Our target is the Rho GTPase-activating protein gacHH of Dictyostelium discoideum: SNKESLPFRRDVIEKVINHLRENSLDTEGIFRLSGNMESVRGIVKSFAHGEPNLSFEVHNISNALKHYLRSLDPPLIPYEFFLMLLDARKNEDAETIRNIFWKIPSDNRVVLTLLVDLMVKISENSNVNKMNSKNLSIVFGPTILKPRTPTLDRMALMTETQLQCGIIQTFIEDFHYIF

Our starting binder is an antibody Fv: VH: EVQLVESGGDLVQPGGSLRLSCAASGFTFSTTWMHWVRQAPGKGLEWVSFISDESSNIEYADSVKDRFTISRDNAKKSLYLQMTSLRAEDTAVYYCAKDKVEAFDIWGQGTLVTVSS VL: EIVMTQSPATLSVSPGERATLSCRASQSVDSDLHWYQQKPGQAPRRLIYNASDRATGIPARFSGSGSGTEFTLTISSLQSEDFAIYYCQQWYDFPPTFGGGTKVEIK

Predicted starting complex, target first:
């Protein structure tokens, strides 16, 4: 069945990311370990209503942000940028990736910058939290960068997924050049 | 109690197909990354495939990527491996494994796939 | 891919004595190195994760150390139930890979 999309709320996402920046950098498996699903669903609803409830254990907050971002339609990186970014990544062209990033609408760019900055900070502390750029790219690649119409071709899907993760990894590793 | 139970292993001829299932209980399956790992008789462990919590990221070992398809049904708490074009070197015990931050903390007991003419 | 090399292939140790197993990575895996025990006819069991952290329920005689490319699993006083094959594993980078295993035999 079709899942209902959630509204894009820049102010909510900013508040959640700032909370995680202050509370998650030394948390093992952040964005990867499970939260309590009843709590996570309730937190996602609070994000959608514009009144984020952050009075929960940090894994519940990170899982809620992940699920909220997955539920956005259009995704955080709008659909029209999908093929351009994948092509730039295929060619290992960080300059083109940077140029494409700056064409993204300003509200989305601000949120994306904050999110990738959080990922950079998490990855810089990976000796403690165990979440390096590879782990984070698996979490966020397909979460924030999606095609308008998913391919049914299994091999094409695998290639797209690898490129999606590669773009996030480029964002993290070349953050200061791209952002 | 956390449990993973594999099923579907069988004797098949080269070129045949088989579908493996893994039933999960005792943890939040829908937020957990899952793997298939295999072990040929008398040999070591070999990672086969990975699927993220909502099937948004799927990876395969090079030796199987054009023949095997991993999938999951979060509502049924089940993981699957569809195998086609089976070869003698695919003969192994197949384990499903629960991911916990790069390590496999819970394994099933395995199901044996034998590919022989 | 990152190649994991375990040594020795077979280690014969008397009960009560110390066993030392080695695992070497072809490139740095930081501390993303895990150890498994597998007894005949059984599924693998996680012993150590993140190089040095014991999994729940694992006896204190098992300890892990190392970082980067060189790792060690130590069994400080070998018990009869410790006869098994031990595997190291990484997923610092794709794909996850295992060492070839070290068989620990009771001398």
């Amino acid at each position: 069945s079709n899942k209902e999309s959630l509204p894009f709320r820049r102010d909510v996402i900013e508040k959640v990311i700032n909370h995680l920046r202050e509370n998650s950098l030394d948390t093992e498996g952040i964005f990867r370990l499970s939260g309590n699903m009843e709590s996570v669903r309730g937190i996602v609803k609070s994000f959608a209503h514009g009144e984020p409830n952050l009075s929960f254990e940090v894994h519940n907050i990170s899982n809620a942000l992940k699920h909220y971002l997955r539920s956005l339609d259009p995704p955080l990186i709008p659909y029209e940028f999908f093929l351009m970014l994948l092509d730039a990544r295929k060619n290992e062209d960080a300059e083109t990736i940077r140029n494409i990033f700056w064409k993204i609408p300003s509200d989305n760019r601000v949120v994306l910058t904050l999110l990738v900055d959080l990922m950079v900070k998490i990855s810089e502390n990976s000796n403690v939290n165990k979440m390096n750029s590879k782990n984070l790219s698996i979490v966020f690649g397909p979460t924030i960068l999606k095609p308008r119409t998913p391919t049914l071709d299994r091999m094409a899907l695998m290639t797209e997924t690898q490129l999606q993760c590669g773009i996030i990894q480029t964002f993290i590793e070349d953050f200061h050049y791209i952002f | 109690e956390v449990q993973l139970v594999e099923s579907g292993g069988d004797l098949v001829q080269p070129g045949g197909s088989l579908r493996l299932s893994c039933a999960a209980s005792g943890f939040t399956f829908s937020t957990t990354w899952m793997h298939w790992v295999r072990q040929a008789p008398g040999k070591g462990l070999e990672w086969v495939s990975f699927i993220s919590d909502e099937s948004s990221n799927i990876e395969y070992a090079d030796s199987v990527k054009d023949r095997f398809t991993i999938s999951r049904d979060n509502a049924k708490k089940s993981l699957y491996l569809q195998m086609t074009s089976l070869r003698a070197e695919d003969t192994a015990v197949y384990y499903c494994a629960k991911d916990k931050v790069e390590a496999f903390d819970i394994w099933g007991q395995g199901t044996l796939v034998t590919v022989s003419s | 891919e990152i190649v994991m090399t375990q040594s020795p292939a077979t280690l014969s140790v008397s009960p009560g004595e110390r066993a030392t197993l080695s695992c070497r990575a072809s490139q740095s895996v930081d501390s993303d190195l895990h150890w498994y025990q597998q007894k005949p006819g059984q599924a693998p069991r996680r012993l150590i994760y993140n190089a040095s952290d014991r999994a729940t329920g694992i006896p204190a005689r098992f300890s892990g150390s190392g970082s980067g490319t060189e790792f060690t699993l130590t069994i400080s006083s070998l018990q009869s139930e410790d006869f098994a094959i031990y595997y190291c594993q990484q997923w610092y980078d794709f794909p996850p890979t295992f060492g070839g295993g070290t068989k620990v035999e009771i001398k």

Numbering is sequential along each chain. Binder residues carry VH or VL, and unprefixed residues are the target's.

The site has a nonpolar stretch around Ile138, Val139 and Pro142, and a loop bearing Gly29, Arg32, Leu33 and Ser34. It also presents several more positive charges, including Lys66, Arg70, Lys130 and Lys134. Every complex here is a computed model, and every binding outcome a prediction rather than a measurement. We compare each variant with the incumbent, the best design so far.

## Variant 1

We begin with VH Trp33→Gln and VH Val101→Gln. The tryptophan lies against Arg32, Ile138 and Val139, and the valine against Gly29, Leu33 and Lys130.

The pair scores far below the starting design, which stays. The model cannot place this binder reliably, so we have no new contacts to interpret. Losing nonpolar packing is a plausible cause, though we cannot divide the blame between the edits.

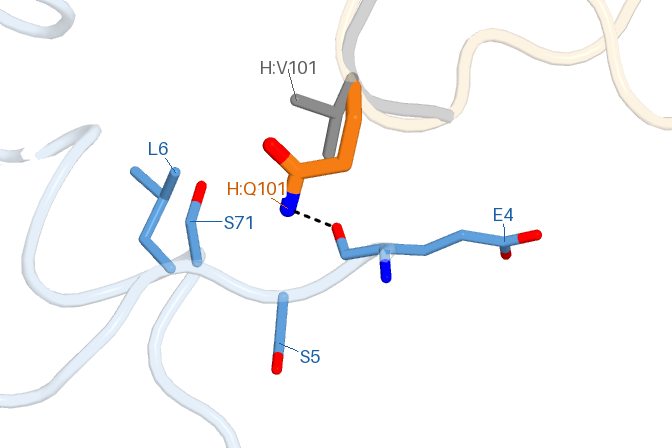
VH Val101→Gln, with the old binder laid onto the new pose, shows the old side chain in gray, the new in orange and target Glu4, Ser5, Leu6 and Ser71 in blue. Throughout, dashed lines are the polar contacts of just the one model drawn; only those that persist from model to model count as bonds in the text.

## Variant 2

Next come VH Ser56→Tyr and VL Phe94→Met. The serine touches Pro142, while the phenylalanine has no consistent partner on the target.

The score is about level, and neither edit is kept. The tyrosine retains Pro142, reaches Arg70 and hydrogen-bonds to Lys3, but the methionine finds nothing lasting. Meanwhile VH Asp53 loses its salt bridge to Arg70, so gains and losses may cancel.

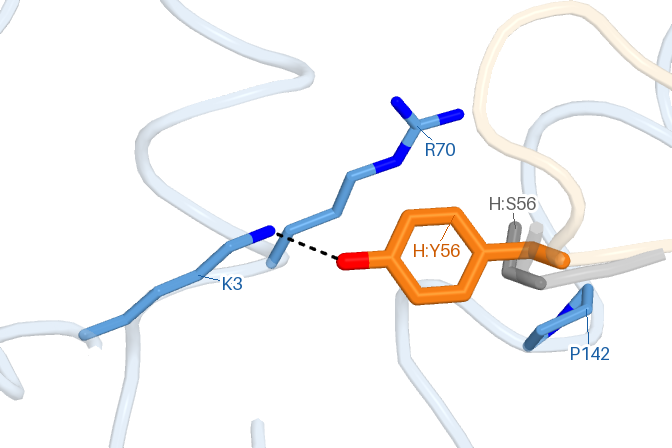
VH Ser56→Tyr is shown with target Lys3, Arg70 and Pro142.

## Variant 3

Now take VH Thr31→Gln with VL Phe94→Tyr. The threonine, in CDR-H1, hydrogen-bonds to Ser34 and rests on Met37; the phenylalanine is unengaged.

Predicted binding is essentially unchanged, so the start remains the incumbent. The glutamine touches both old partners and bonds to the Gly35 backbone instead, and the tyrosine reaches Ile138. Apparently an exchanged hydrogen bond and a little extra packing add up to little.

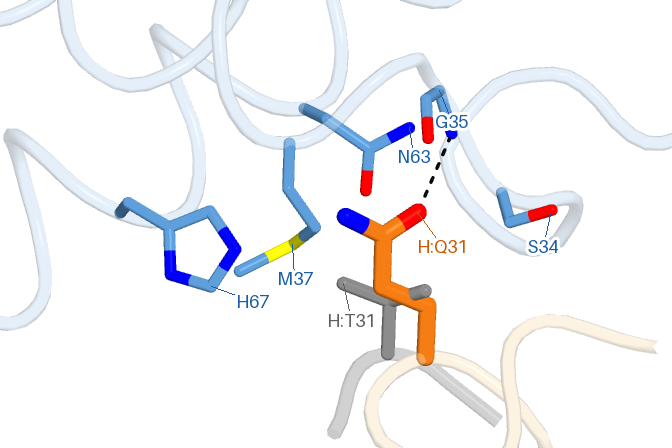
VH Thr31→Gln appears with target Ser34, Gly35 and Met37.

## Variant 4

Here we have VL Asp30→Arg in CDR-L1 and VL Phe94→Trp in CDR-L3. Neither old residue holds a stable target contact.

The pair is predicted to improve binding, and both edits go forward. The arginine hydrogen-bonds to Asn127. The tryptophan lies against Lys134 and Ile138 and bonds to Asn135, while Lys134 switches its salt bridge from VH Glu102 to VH Glu59. A broad indole that also donates a hydrogen bond may suit this mixed surface, but either edit could supply the gain.

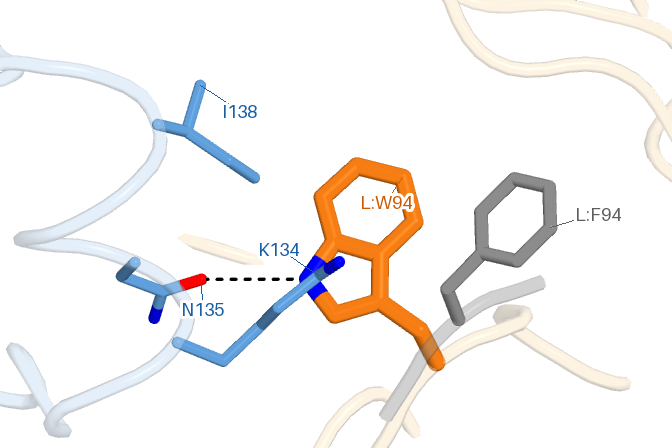
VL Phe94→Trp is drawn with target Lys134, Asn135 and Ile138.

## Variant 5

In CDR-H3 we have VH Glu102→Val. In the incumbent, this glutamate hydrogen-bonds to Asn135.

The variant scores far above the incumbent and replaces it. The valine gives up that bond and settles against Lys130, and neighboring VH Val101 gains contact with Arg32. The glutamate, already without its salt bridge, probably costs more to strip of water than its hydrogen bond repays. Valine avoids that cost and can rest on lysine's hydrocarbon stem.

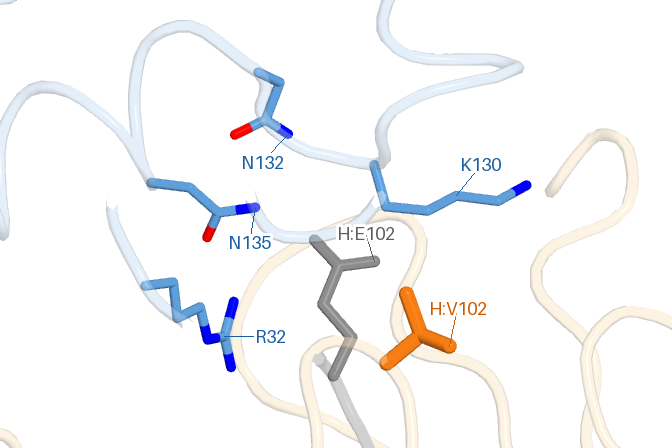
VH Glu102→Val is shown among target Arg32, Lys130, Asn132 and Asn135.

## Variant 6

Turn to CDR-L2 and VL Asn50→Tyr. The asparagine makes a hydrogen bond to Glu28.

This edit is predicted to impair binding and is dropped. The tyrosine meets Ser126, Asn127 and Lys130 and bonds to Ser126, but the binder shifts, and VH Val101 loses Arg32 and Leu33. Perhaps satisfying the new hydroxyl draws the binder into a poorer position.

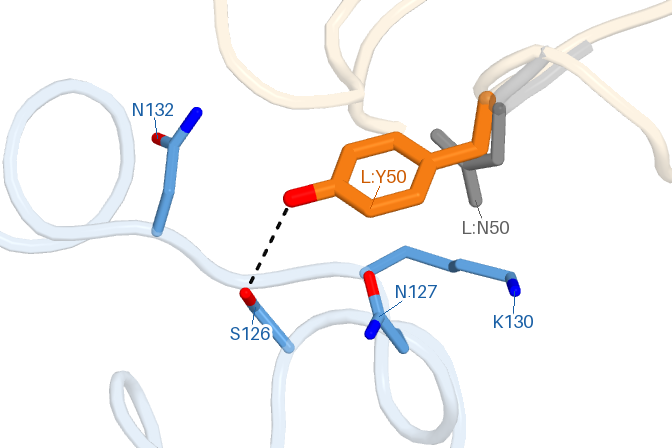
VL Asn50→Tyr appears with target Ser126, Asn127 and Lys130, the old binder overlaid on the new pose.

## Variant 7

Consider VH Ser56→Gln together with VH Val102→Gln. The serine contacts Pro142, and the valine Lys130.

The result falls below the incumbent, which stands. VH Gln56 still touches Pro142, while VH Gln102 trades the Lys130 contact for hydrogen bonds to Arg32 and Asn135. That fits a nonpolar preference at VH position 102, although the other edit may contribute.

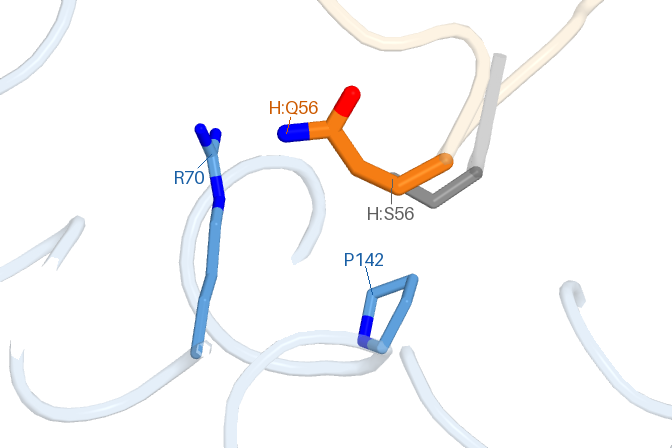
VH Ser56→Gln is drawn with target Arg70 and Pro142.

## Variant 8

VL Asn50→Phe again replaces the asparagine that bonds to Glu28.

It scores about even with the incumbent and is not adopted. The ring touches Ser126, Asn127 and Lys130, as tyrosine does, without the hydrogen bond. So a ring is tolerated, its packing perhaps offsetting lost polar contacts, and suspicion for tyrosine's penalty falls on the hydroxyl.

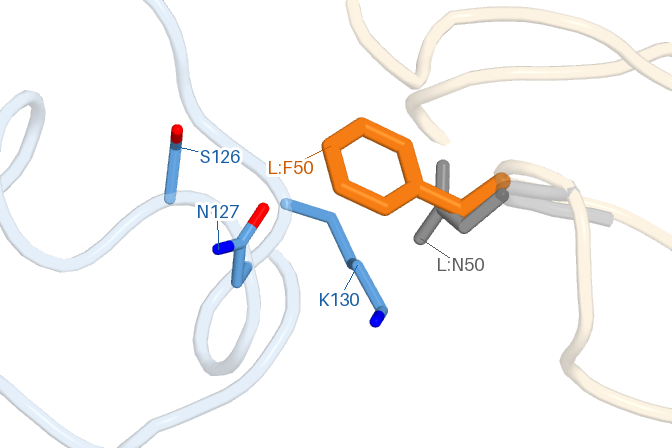
VL Asn50→Phe is shown with target Ser126, Asn127 and Lys130, the old binder superimposed on the new pose.

## Variant 9

Back in CDR-H2, VH Asn57→Ala shortens a side chain that leans on Ile138.

The prediction hardly moves, and the asparagine stays. Alanine only grazes Ile138, Pro142 and Thr161. We can infer that the amide contributes little on this largely nonpolar patch.

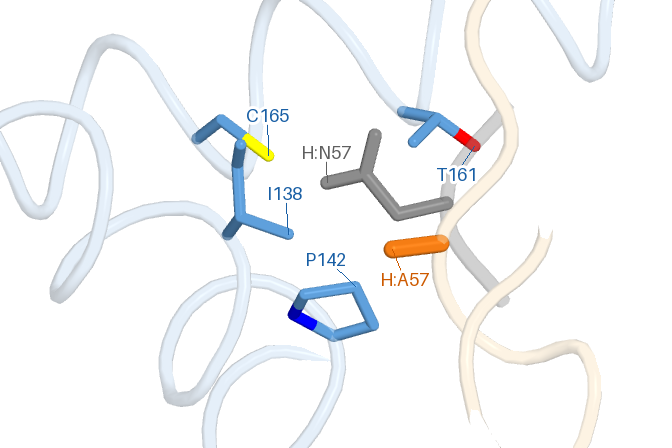
VH Asn57→Ala appears with target Ile138, Pro142, Thr161 and Cys165.

## Variant 10

Now we see VH Val101→Gln alone. The valine sits among Gly29, Arg32, Leu33 and Lys130, with a backbone hydrogen bond to Arg32.

The edit is predicted to impair binding severely, so we keep valine. Of those partners, the glutamine retains only Lys130, bonding to its backbone. The binder moves, breaking contacts from VH Thr31 to Ser34, VH Phe50 to Ile138 and VH Asp53 to Arg70. A compact nonpolar residue here seems to seat the wider interface.

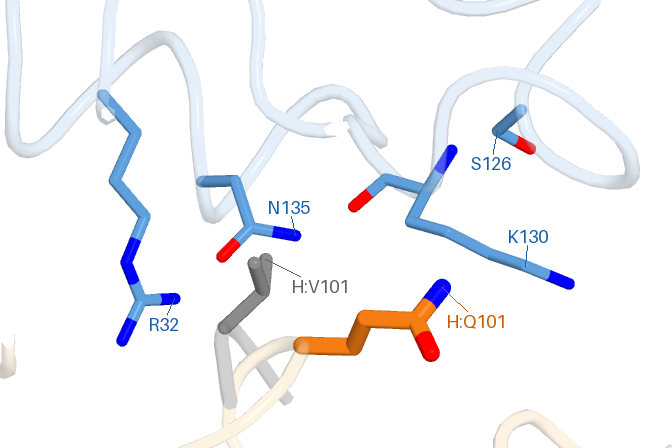
VH Val101→Gln is drawn with target Arg32, Ser126, Lys130 and Asn135, the old binder laid onto the new pose.

## Variant 11

VH Glu54→Asp comes with VH Asn57→Val, both in CDR-H2. The glutamate forms a salt bridge with Arg70, and the asparagine touches Ile138.

This pair scores above the incumbent, and both edits are carried forward. The shorter acid preserves the salt bridge, while the valine contacts Ile138, Pro142, Thr161 and Cys165. Filling the patch that alanine only grazes is an attractive explanation, but neither edit is tested alone.

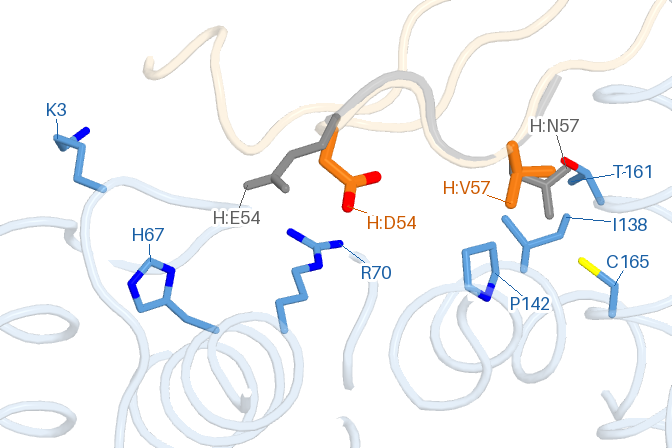
VH Asn57→Val and VH Glu54→Asp are shown with target Arg70, Ile138, Pro142, Thr161 and Cys165.

## Variant 12

Take VH Val102→Gln with VL Asp32→Trp. Both old residues engage Lys130, the valine by packing and the aspartate through a salt bridge.

Together they are predicted to impair binding, and the incumbent holds. The glutamine again bonds to Arg32 and Asn135. The tryptophan covers Ser126, Lys130 and Asn132 and bonds to Asn127, but offers the lysine no countercharge. Either that loss or renewed polarity at VH position 102 could be responsible.

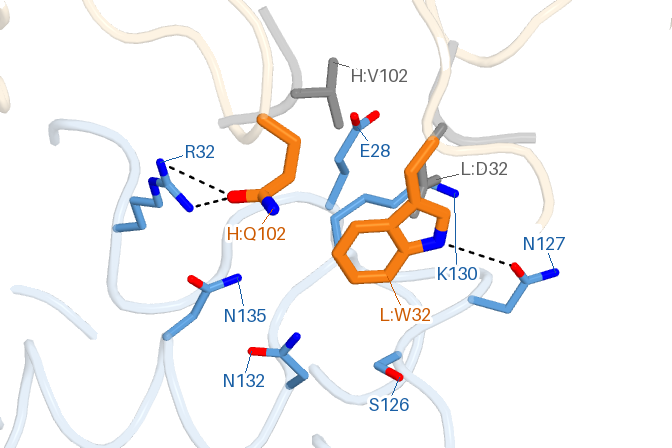
VL Asp32→Trp and VH Val102→Gln appear with target Arg32, Ser126, Asn127, Lys130, Asn132 and Asn135.

## Variant 13

Here are VH Trp33→Asp and VH Val57→Leu. The tryptophan spans Arg32, Ile138 and Val139; the valine meets Ile138, Pro142, Thr161 and Cys165.

The variant scores below the incumbent and is set aside. The aspartate forms a salt bridge with Arg32 but abandons the nonpolar partners, and the leucine keeps only Ile138 and Cys165. Salt bridges to Lys66 and Lys134 also disappear. Poorer packing at either position may outweigh the new charge pair.

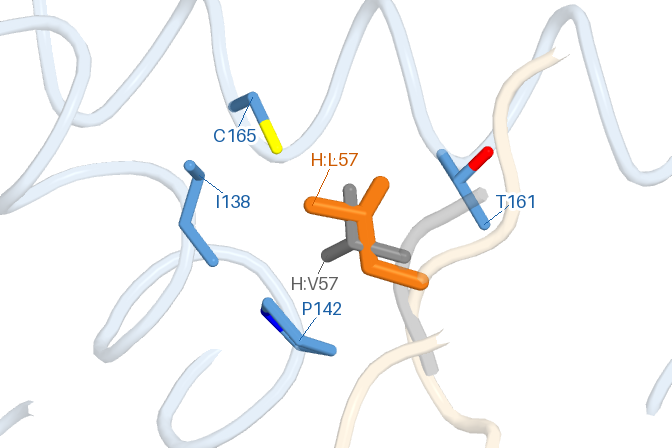
VH Val57→Leu is drawn with target Ile138, Pro142, Thr161 and Cys165.

## Variant 14

VH Thr32→His changes a CDR-H1 residue that hydrogen-bonds to Ser34.

Predicted binding stays much the same, and the threonine remains. The histidine merely brushes Ser34, which suggests that this hydrogen bond is dispensable.

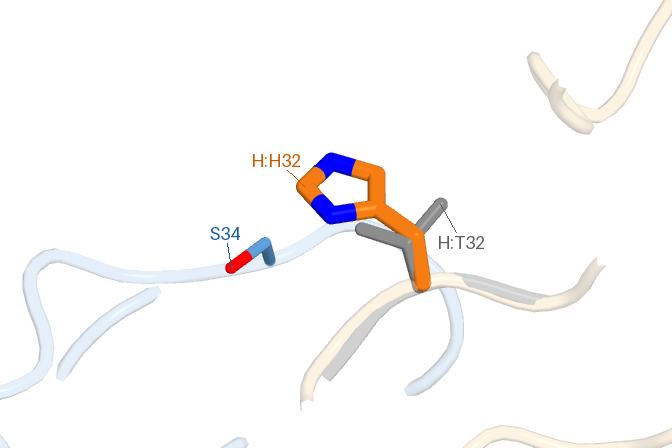
VH Thr32→His is shown with target Ser34.

## The overall design

The best design is variant 11, which scores far above the start and has a confidently modeled interface. It carries VH Glu54→Asp, VH Asn57→Val, VH Glu102→Val, VL Asp30→Arg and VL Phe94→Trp.

Here is its sequence: VH: EVQLVESGGDLVQPGGSLRLSCAASGFTFSTTWMHWVRQAPGKGLEWVSFISDDSSVIEYADSVKDRFTISRDNAKKSLYLQMTSLRAEDTAVYYCAKDKVVAFDIWGQGTLVTVSS VL: EIVMTQSPATLSVSPGERATLSCRASQSVRSDLHWYQQKPGQAPRRLIYNASDRATGIPARFSGSGSGTEFTLTISSLQSEDFAIYYCQQWYDWPPTFGGGTKVEIK

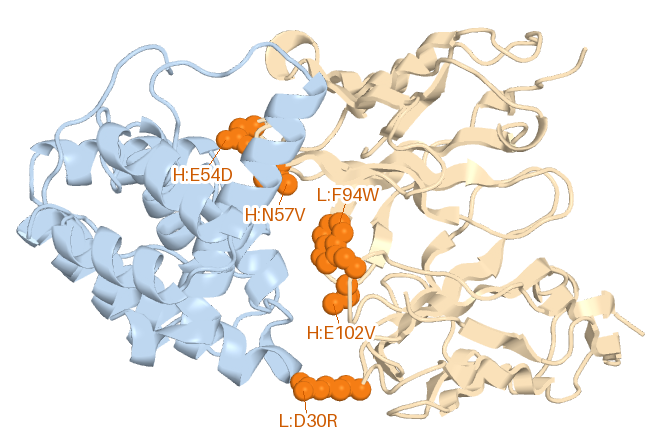
The whole final complex shows the target in pale blue and the binder in pale orange, with side chains that differ from the start as orange spheres.

So what does gacHH want? Most clearly, the predictions favor compact nonpolar residues in CDR-H3: VH Val101 against Gly29, Arg32 and Leu33, and VH Val102 against Lys130. Single edits support both. Around Ile138 they favor VH Trp33, VH Val57 and VL Trp94, though that evidence comes from paired edits. The preferred design also matches positive charges with acids: VH Asp53 and VH Asp54 at the Lys66 and Arg70 patch, VH Glu59 at Lys134, and VL Asp32 at Lys130.

The predictions argue against long polar side chains at VH positions 101 and 102, against tyrosine at VL position 50, and against giving up snug nonpolar packing merely to add a hydrogen bond or salt bridge.